# A minibinder against a Deinococcus DUF1934 domain-containing protein

The starting design is a 65-residue minibinder that lays its first strand alongside a strand of the target, a DUF1934 domain-containing protein from Deinococcus. All structures and binding effects here are computed, not measured.

Target sequence: MKQTLKVELDAIKHERDKDGELFSTLHLELPGEGLNLQHLRRAHRISTRKESREIATFTLRIFGGGDRRTWTCRSKGSKTTDFKVVAVVELPFNAAARFEGYLNALPGTYDIELTVDIEDATHTPMFPKDDDRDEGINA

Starting design: MKLKDKSYDVYDTKEKVVIINKKGNAVNFLKELGIEASKKYYEDISEEEFEEFKEIYKIYLELKQ

The two are predicted to dock like this:
């Protein structure tokens, strides 16, 4: 089951993870109409658990001025304040910076869509070995 | 290409194969497109990291046969 939501950017926050790597969170105001909140919350729960039968994907799309960009992002959940729902998604810093650059260059002339998709899946964990096995003596 | 000390989770769906690394970064390989065609949706990922996802997908397809 898939839903596509026209969203507004509420905030972008730049953060560091425990390894010191930069990442960003985008706070997305969801529409009051056509939001399936139960589907959104279920998708978040699937995305935080290693389910063997389902996968939830979160995709951002920006388009305007004849340009279109798409990012796969990670859900950080949602929050409800007063009369709005805000979804929080994470992007790598470089992806968030490019997204912010488009918004700043074309204020009020872009559309942002969040697509949330839950599908049946076959899960296969993989731990591949490199062909360069002679690189380390004790490895 | 070096894949040492890396793990991936592969989710095979009706329309796509989703590959997720340890950090939670993911690439969606759409089954209707060629493996290289998916690159244009992930241009902000490093070339090296995208090549790693491609390698995993190729290995997965071989195992699936």
């Amino acid at each position: 089951m898939k839903q596509t939501l026209k969203v507004e950017l509420d905030a972008i926050k730049h953060e560091r993870d425990k390894d010191g790597e930069l990442f960003s969170t985008l706070h997305l105001e969801l529409p009051g109409e056509g939001l399936n909140l139960q589907h959104l919350r279920r998708a978040h729960r699937i995305s935080t658990r290693k389910e063997s039968r389902e996968i939830a994907t979160f995709t951002l799309r920006i388009f305007g001025g004849g340009d279109r960009r798409t990012w796969t992002c990670r859900s950080k959940g949602s929050k409800t304040t007063d009369f709005k729902v805000v979804a929080v998604v994470e992007l790598p810093f470089n992806a968030a910076a490019r997204f912010e650059g488009y918004l700043n260059a074309l204020p009020g002339t872009y559309d942002i869509e969040l697509t949330v998709d839950i599908e049946d899946a076959t899960h296969t964990p993989m731990f591949p070995k490199d062909d360069d096995r002679d690189e380390g003596i004790n490895a | 290409m070096k894949l040492k000390d890396k793990s991936y989770d592969v989710y095979d769906t009706k329309e796509k194969v989703v590959i997720i690394n340890k950090k939670g970064n993911a690439v969606n390989f759409l089954k209707e497109l060629g493996i290289e065609a998916s690159k244009k949706y992930y241009e902000d990922i490093s070339e090296e990291e995208f090549e790693e996802f491609k390698e995993i997908y190729k290995i997965y397809l071989e195992l699936k046969q």

Binder Tyr8, Val10 and Asp12 form backbone hydrogen bonds with target Met126, Thr124 and Thr122, respectively. Ile56, Ile59 and Tyr60, in the binder's second helix, gather around target Met126. Binder Lys16 pairs with target Asp117 and Glu119, while the binder loop from Tyr42 to Asp44 reaches target Arg69, Thr72 and Arg98.

Each mutant carries substitutions in the template, the best binder so far.

## Leucine 3 to phenylalanine, tyrosine 11 to phenylalanine, aspartate 12 to tyrosine

After these substitutions, the binder shows a large predicted loss in affinity relative to the template. Binder Leu3 normally rests against target Pro128, and Tyr11 against target Ile55, Ala121 and His123, beside the strand pairing at Asp12. The mutant cannot be placed reliably, so its contacts are unknown.

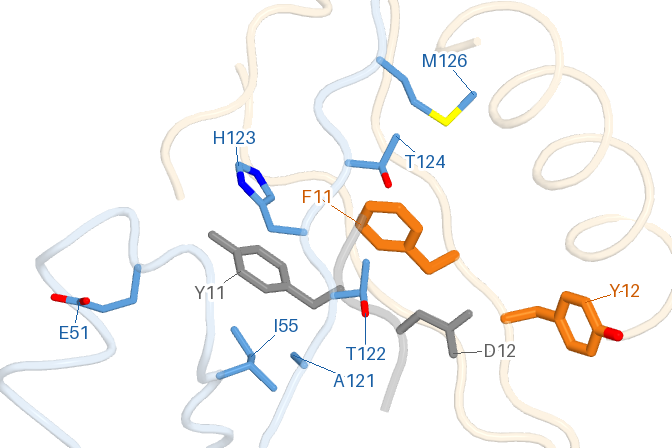
Tyrosine 11 to phenylalanine and aspartate 12 to tyrosine on the template's pose, with old side chains gray, new ones orange, and target residues, including Ile55 and His123, blue. Each close-up shows one of several predicted models, with close polar atoms joined by dashes; a bond that most other predictions lack is treated as absent in the text.

## Lysine 6 to tryptophan, valine 10 to tyrosine, tyrosine 11 to asparagine

Predicted affinity for this mutant is severely compromised, and no dependable pose emerges. Binder Lys6 is peripheral, but Val10 lies against target Met126. Tyrosine may crowd that spot, while asparagine gives up the ring that covers target Ile55.

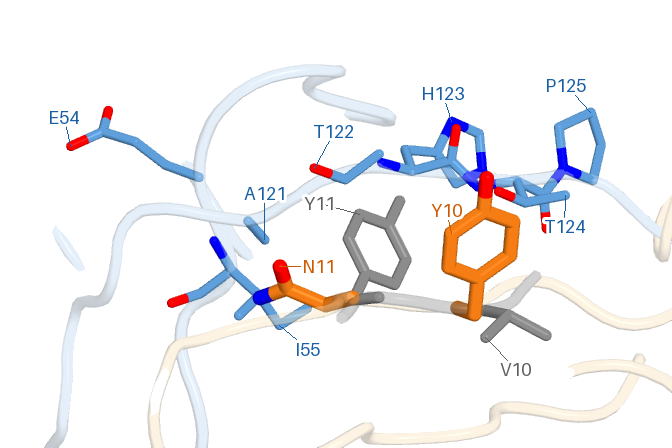
Tyrosine 11 to asparagine and valine 10 to tyrosine, overlaid near target Ile55, His123 and Thr124.

## Aspartate 12 to asparagine, glutamate 15 to tyrosine, aspartate 44 to glutamine

When these substitutions are modeled, the complex is strongly destabilized and its arrangement uncertain. Replacing binder Glu15 might ease repulsion from target Glu119, but glutamine lacks the charge that links binder Asp44 to target Arg98. Neither effect is separable from the change at Asp12.

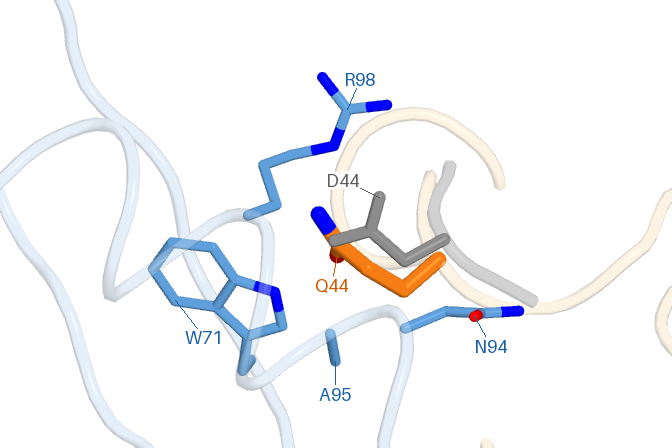
Aspartate 44 to glutamine, overlaid near target Ala95 and Arg98.

## Aspartate 9 to arginine, lysine 23 to threonine, leucine 63 to valine

With these substitutions present, the binder's hold is expected to loosen sharply. Binder Asp9 bonds to target Lys50 and His123, Lys23 hydrogen-bonds with target Arg74, and Leu63 grazes target Met126. Arginine could repel Lys50, though there is no trustworthy pose to confirm it.

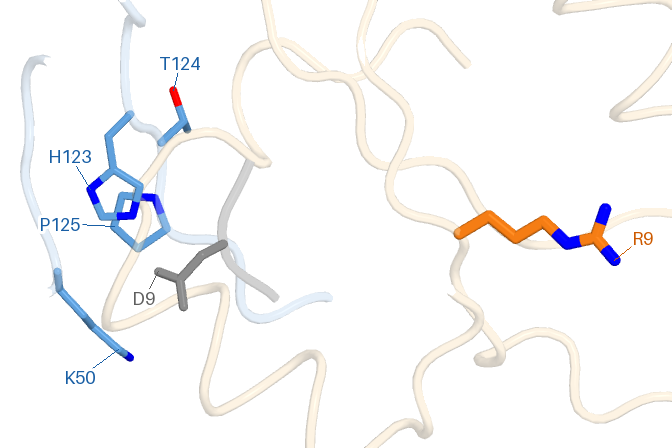
Aspartate 9 to arginine, overlaid near target Lys50 and His123.

## Tyrosine 8 to valine

After this substitution, the binder shows approximate parity in predicted affinity with the template, which is retained. Valine keeps the backbone bond to target Met126 but loses the ring's contact with Pro128. Other contacts rearrange, and gains between binder Glu43 and target Thr70, Trp71 and Arg98 may compensate.

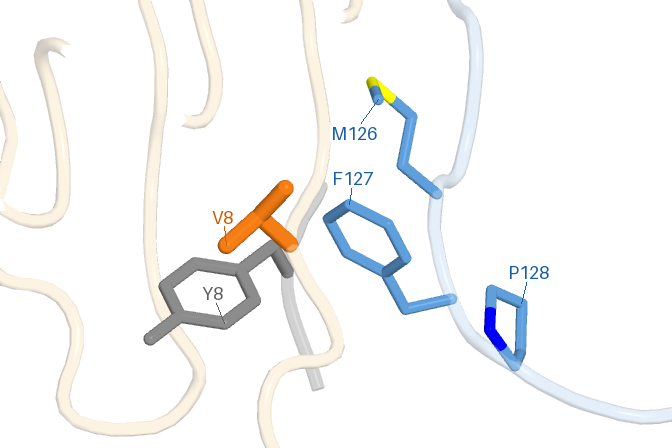
Tyrosine 8 to valine beside target Met126, Phe127 and Pro128.

## Valine 10 to isoleucine, aspartate 12 to tyrosine, threonine 13 to tyrosine

Computed affinity here is badly compromised, with no reliable placement. All three side chains grow along or just beyond the paired strand. Tyrosine may be too long to reproduce binder Thr13's hydrogen bond to target Glu119.

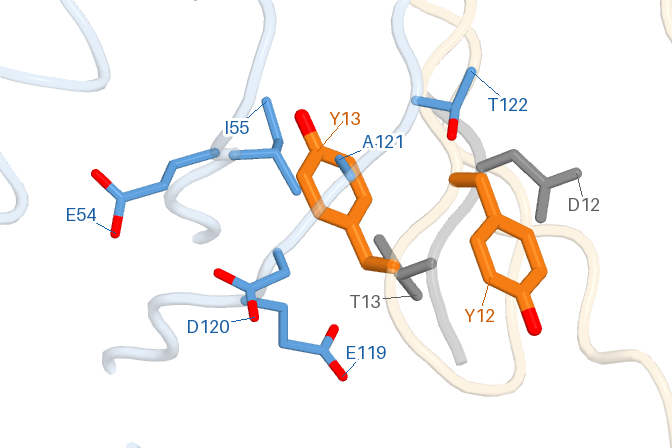
Threonine 13 and aspartate 12 to tyrosine, overlaid near target Glu119, Ala121 and Thr122.

## Aspartate 9 to glutamate, tyrosine 11 to isoleucine, lysine 23 to tyrosine

When this mutant is modeled, the complex is greatly destabilized and its contacts become uncertain. Glutamate keeps the charge but may overreach target His123, and isoleucine offers no flat ring to target Ile55. The bond between binder Lys23 and target Arg74 could also suffer.

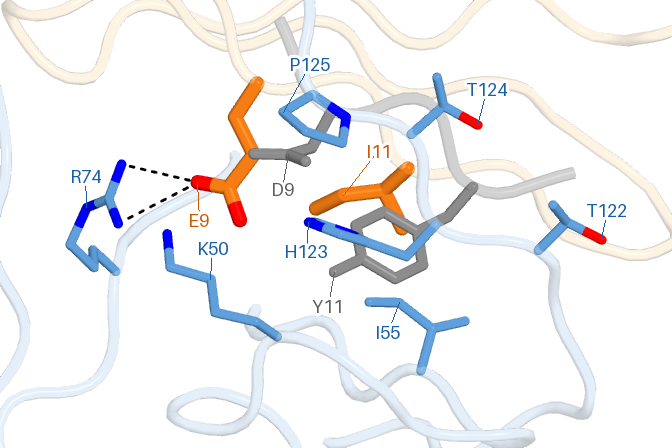
Tyrosine 11 to isoleucine and aspartate 9 to glutamate near target Lys50, Ile55 and His123.

## Tyrosine 11 to phenylalanine, aspartate 12 to tyrosine, isoleucine 59 to lysine

With these substitutions, the predicted hold loosens drastically, leaving no credible pose. Beyond the strand changes, lysine puts a charge where binder Ile59 meets the nonpolar side chain of target Met126, plausibly an added cost.

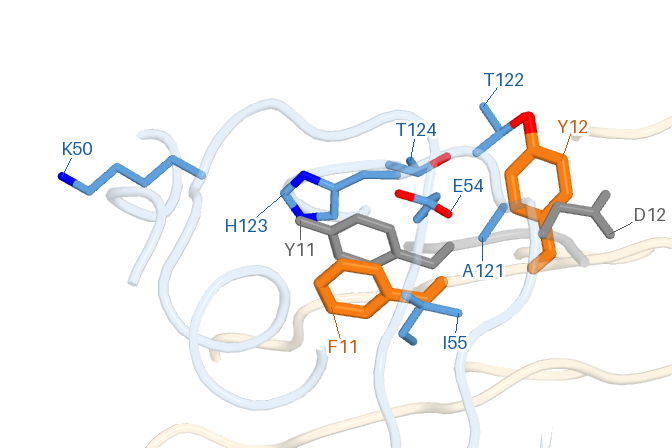
Tyrosine 11 to phenylalanine and aspartate 12 to tyrosine near target Ile55, Thr122 and His123.

## Lysine 23 to alanine, alanine 26 to glycine, tyrosine 41 to isoleucine

After these substitutions, the binder shows a steep predicted loss in affinity and no settled position. Binder Lys23 bonds with target Arg74, but Ala26 and Tyr41 only brush target Thr72 and Thr70. Such light contacts explain little; glycine may weaken the binder's third strand.

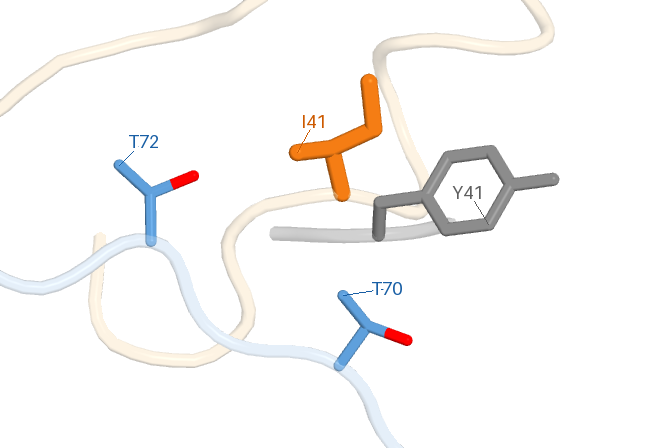
Tyrosine 41 to isoleucine, overlaid near target Thr70 and Thr72.

## Aspartate 12 to glutamine, glutamate 15 to arginine, valine 18 to histidine

Predicted affinity for this combination is heavily compromised. Binder Gln12 keeps the backbone bond to target Thr122, Arg15 finds no lasting partner, and His18 meets target Ile55 where valine met Thr57. Binder Tyr42 and Tyr60 lose packing against target Thr72 and Met126, respectively, which may contribute.

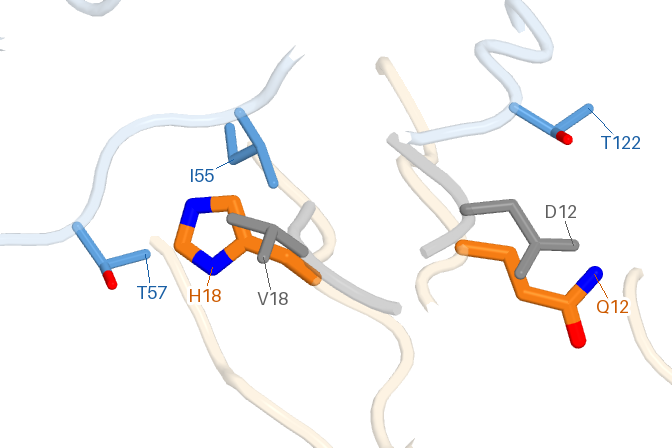
Aspartate 12 to glutamine and valine 18 to histidine near target Ile55, Thr57 and Thr122.

## Aspartate 12 to isoleucine, isoleucine 20 to tyrosine, glutamate 43 to isoleucine

When these substitutions are modeled, the complex is severely destabilized and lacks a convincing pose. Besides replacing binder Asp12, the mutant removes the charge that pairs Glu43 with target Arg69 and adds bulk where Ile20 skims target Ile55.

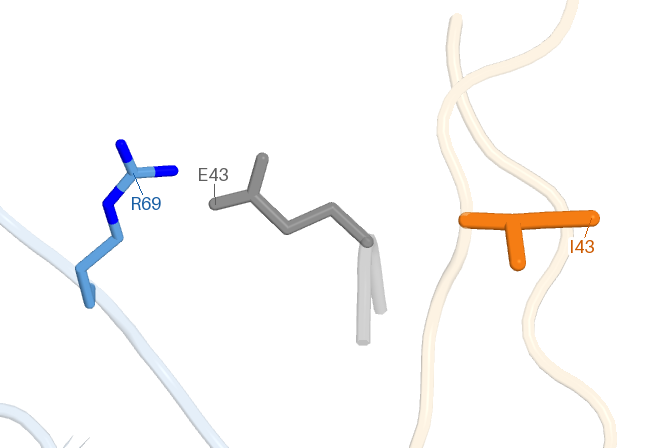
Glutamate 43 to isoleucine, overlaid near target Arg69.

## Aspartate 12 to tyrosine

With this substitution alone, the hold is predicted to loosen greatly, and the binder no longer docks reliably. That could account for the earlier mutants containing Tyr12. Binder Asp12 bonds to target Thr122 through its backbone, so the contacts leave the loss unexplained; a bulky ring may disturb the end of the strand.

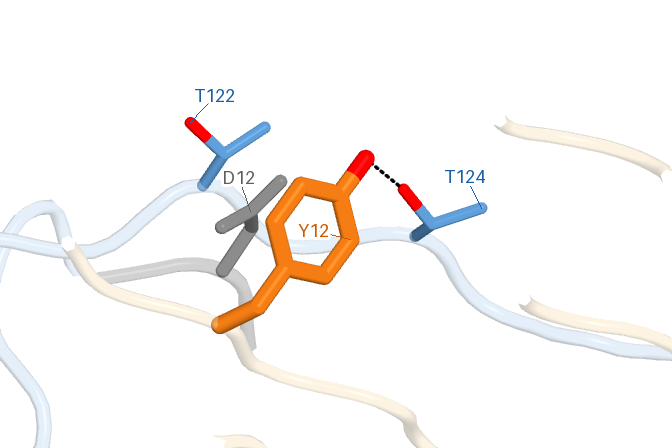
Aspartate 12 to tyrosine near target Thr122 and Thr124.

## Methionine 1 to arginine

After this substitution, the binder shows a predicted loss in affinity. Neither terminal residue engages the target consistently. Binder Tyr42 loses its packing against target Thr72, but the contacts do not reveal why.

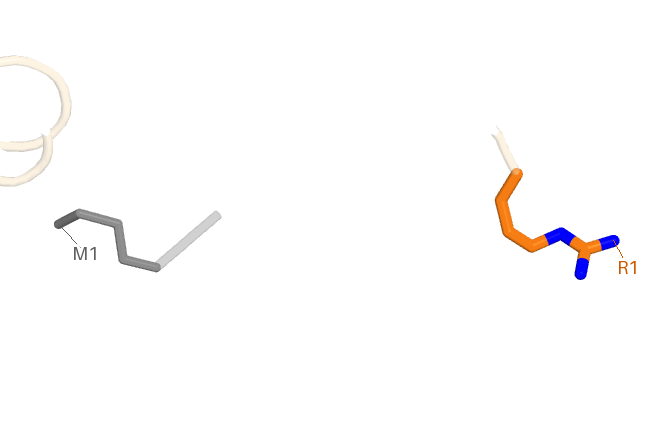
Methionine 1 to arginine, with the template superimposed on the mutant's pose and no target residue nearby.

## Aspartate 9 to leucine, aspartate 12 to asparagine, tyrosine 60 to histidine

Computed affinity for this mutant is deeply compromised and its placement unresolved. Leucine cannot make binder Asp9's polar bonds to target Lys50 and His123, and histidine offers target Thr124 and Met126 less nonpolar surface than Tyr60. Replacing Asp12 may matter as well.

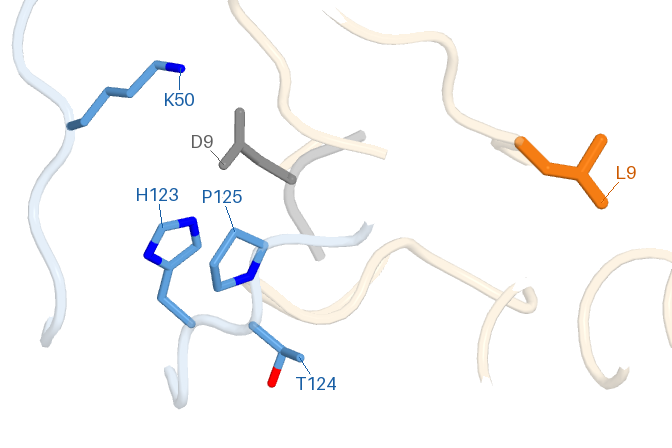
Aspartate 9 to leucine, overlaid near target Lys50 and His123.

## Leucine 3 to valine

When this substitution is modeled, the stability of the complex is essentially unaffected, and the template stays. The shorter side chain leaves target Pro128 and just reaches Phe127. New contacts from the binder's second helix to target Met126 and Phe127 may offset this and the lost salt bridge to target Lys50.

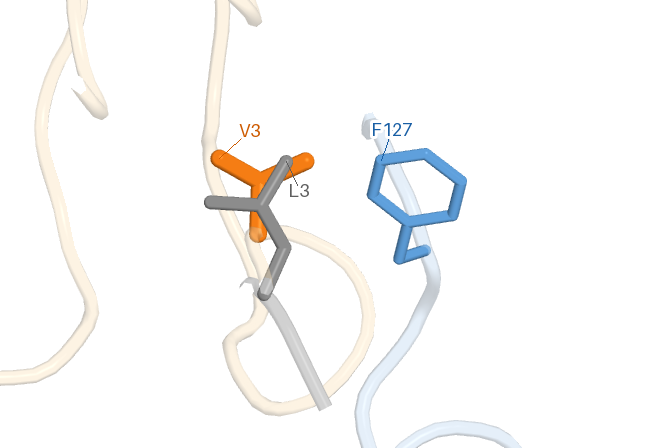
Leucine 3 to valine near target Phe127, with the template superimposed on the mutant's pose.

## Threonine 13 to arginine

With arginine present, the hold is expected to loosen. Binder Thr13 fits against target Glu119 and Ala121, whereas Arg13 bonds to target Glu100 and Asn104 in a different pose. A short polar side chain apparently suits the original site better, despite the nearby negative charge.

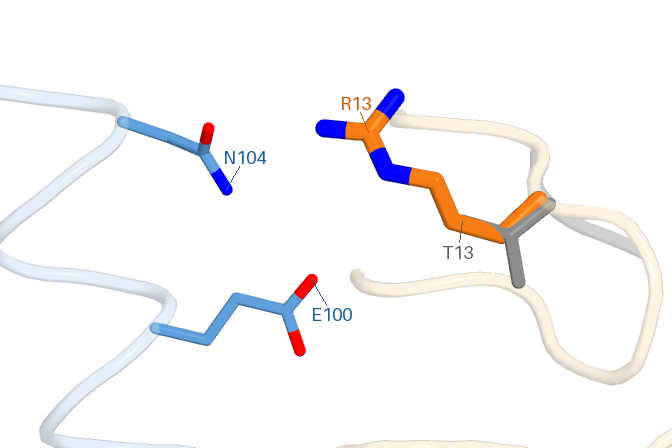
Threonine 13 to arginine near target Glu100 and Asn104, with the template superimposed on the mutant's pose.

## Alanine 26 to glutamine

After this substitution, the binder shows a predicted gain in affinity and becomes the template. The longer side chain reaches from the third strand to lie against target Thr72, which alanine hardly meets. Binder Tyr42 shifts its packing from target Thr72 to Thr70, and Glu43 gains a backbone bond to target Thr70 and contact with Trp71. This reseating of the loop may explain the gain, although binder Asp44 leaves target Ala95.

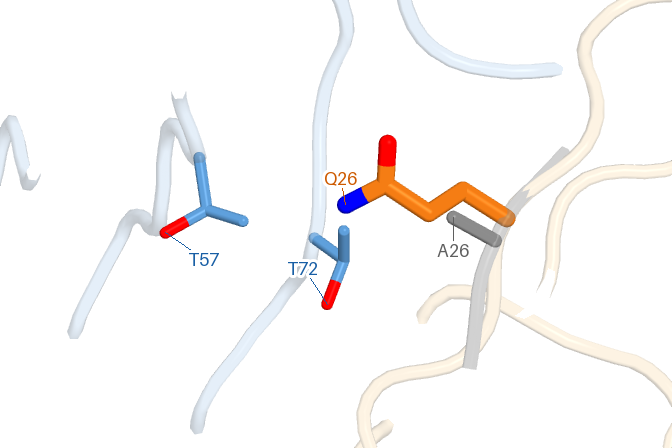
Alanine 26 to glutamine beside target Thr57 and Thr72.

## Tyrosine 8 to phenylalanine, asparagine 28 to proline, lysine 40 to aspartate

Predicted affinity is improved over the Gln26 template, and all three substitutions are kept. Binder Phe8 preserves the contacts with target Met126 and Pro128, while position 40 still has no regular partner. Binder Pro28 sets its nonpolar ring against target Thr72, which asparagine only grazed. Binder Tyr42 and Asp44 also engage Thr72 as Gln26 withdraws. A better fit there is a plausible cause, but no substitution is isolated.

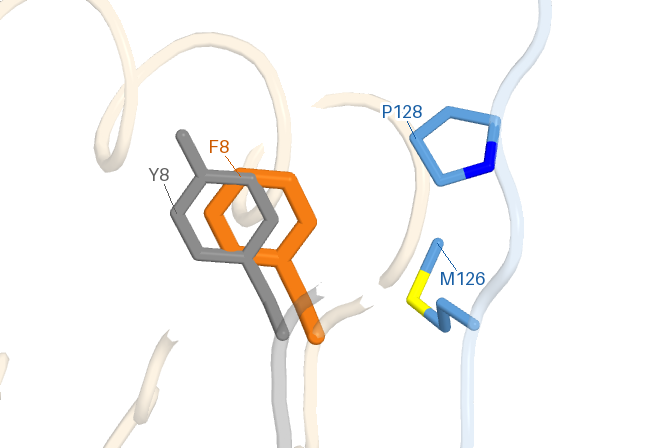
Tyrosine 8 to phenylalanine beside target Met126 and Pro128.

## The final design and what the target favors

The best design combines Phe8, Gln26, Pro28 and Asp40, and is predicted to bind far better than the start, with a confidently modeled interface.

Final sequence: MKLKDKSFDVYDTKEKVVIINKKGNQVPFLKELGIEASKDYYEDISEEEFEEFKEIYKIYLELKQ

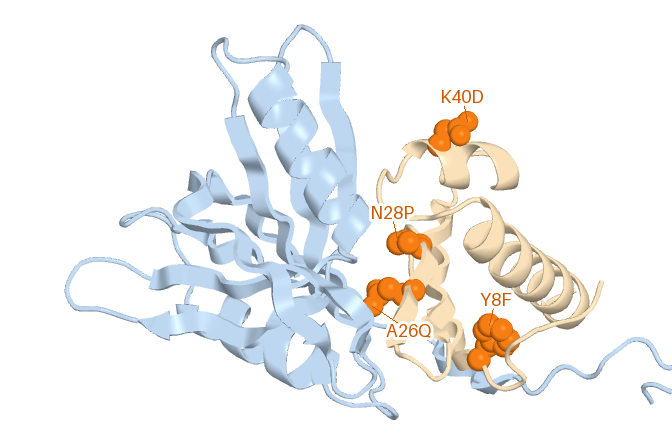
The final complex, with the target pale blue, the binder pale orange and the substituted side chains as orange spheres.

The predictions favor a binder strand that pairs with target Thr122, Thr124 and Met126 through positions 12, 10 and 8. Position 8 accepts tyrosine, phenylalanine or valine, and position 3 accepts leucine or valine. Asp12 and Thr13 are best left short and polar: every mutant replacing either fares worse, though only Tyr12 and Arg13 are tested alone.

The favored design surrounds target Met126 with hydrophobic binder Val10, Ile56, Ile59 and Tyr60. It keeps polar Asp9 and aromatic Tyr11 at target His123, and positive Lys16 at target Asp117 and Glu119. These preferences rest on contacts and, at most, combined substitutions.

Both predicted gains accompany new contacts along target Thr70 to Thr72. There the predictions favor glutamine over alanine at binder position 26, alongside compact Pro28, aromatic Tyr41 and Tyr42, hydrogen-bonding Asp44, and acidic Glu43 facing target Arg69 and Arg98. They argue against adding bulk at binder positions 12 and 13, or changing several residues of the paired strand at once.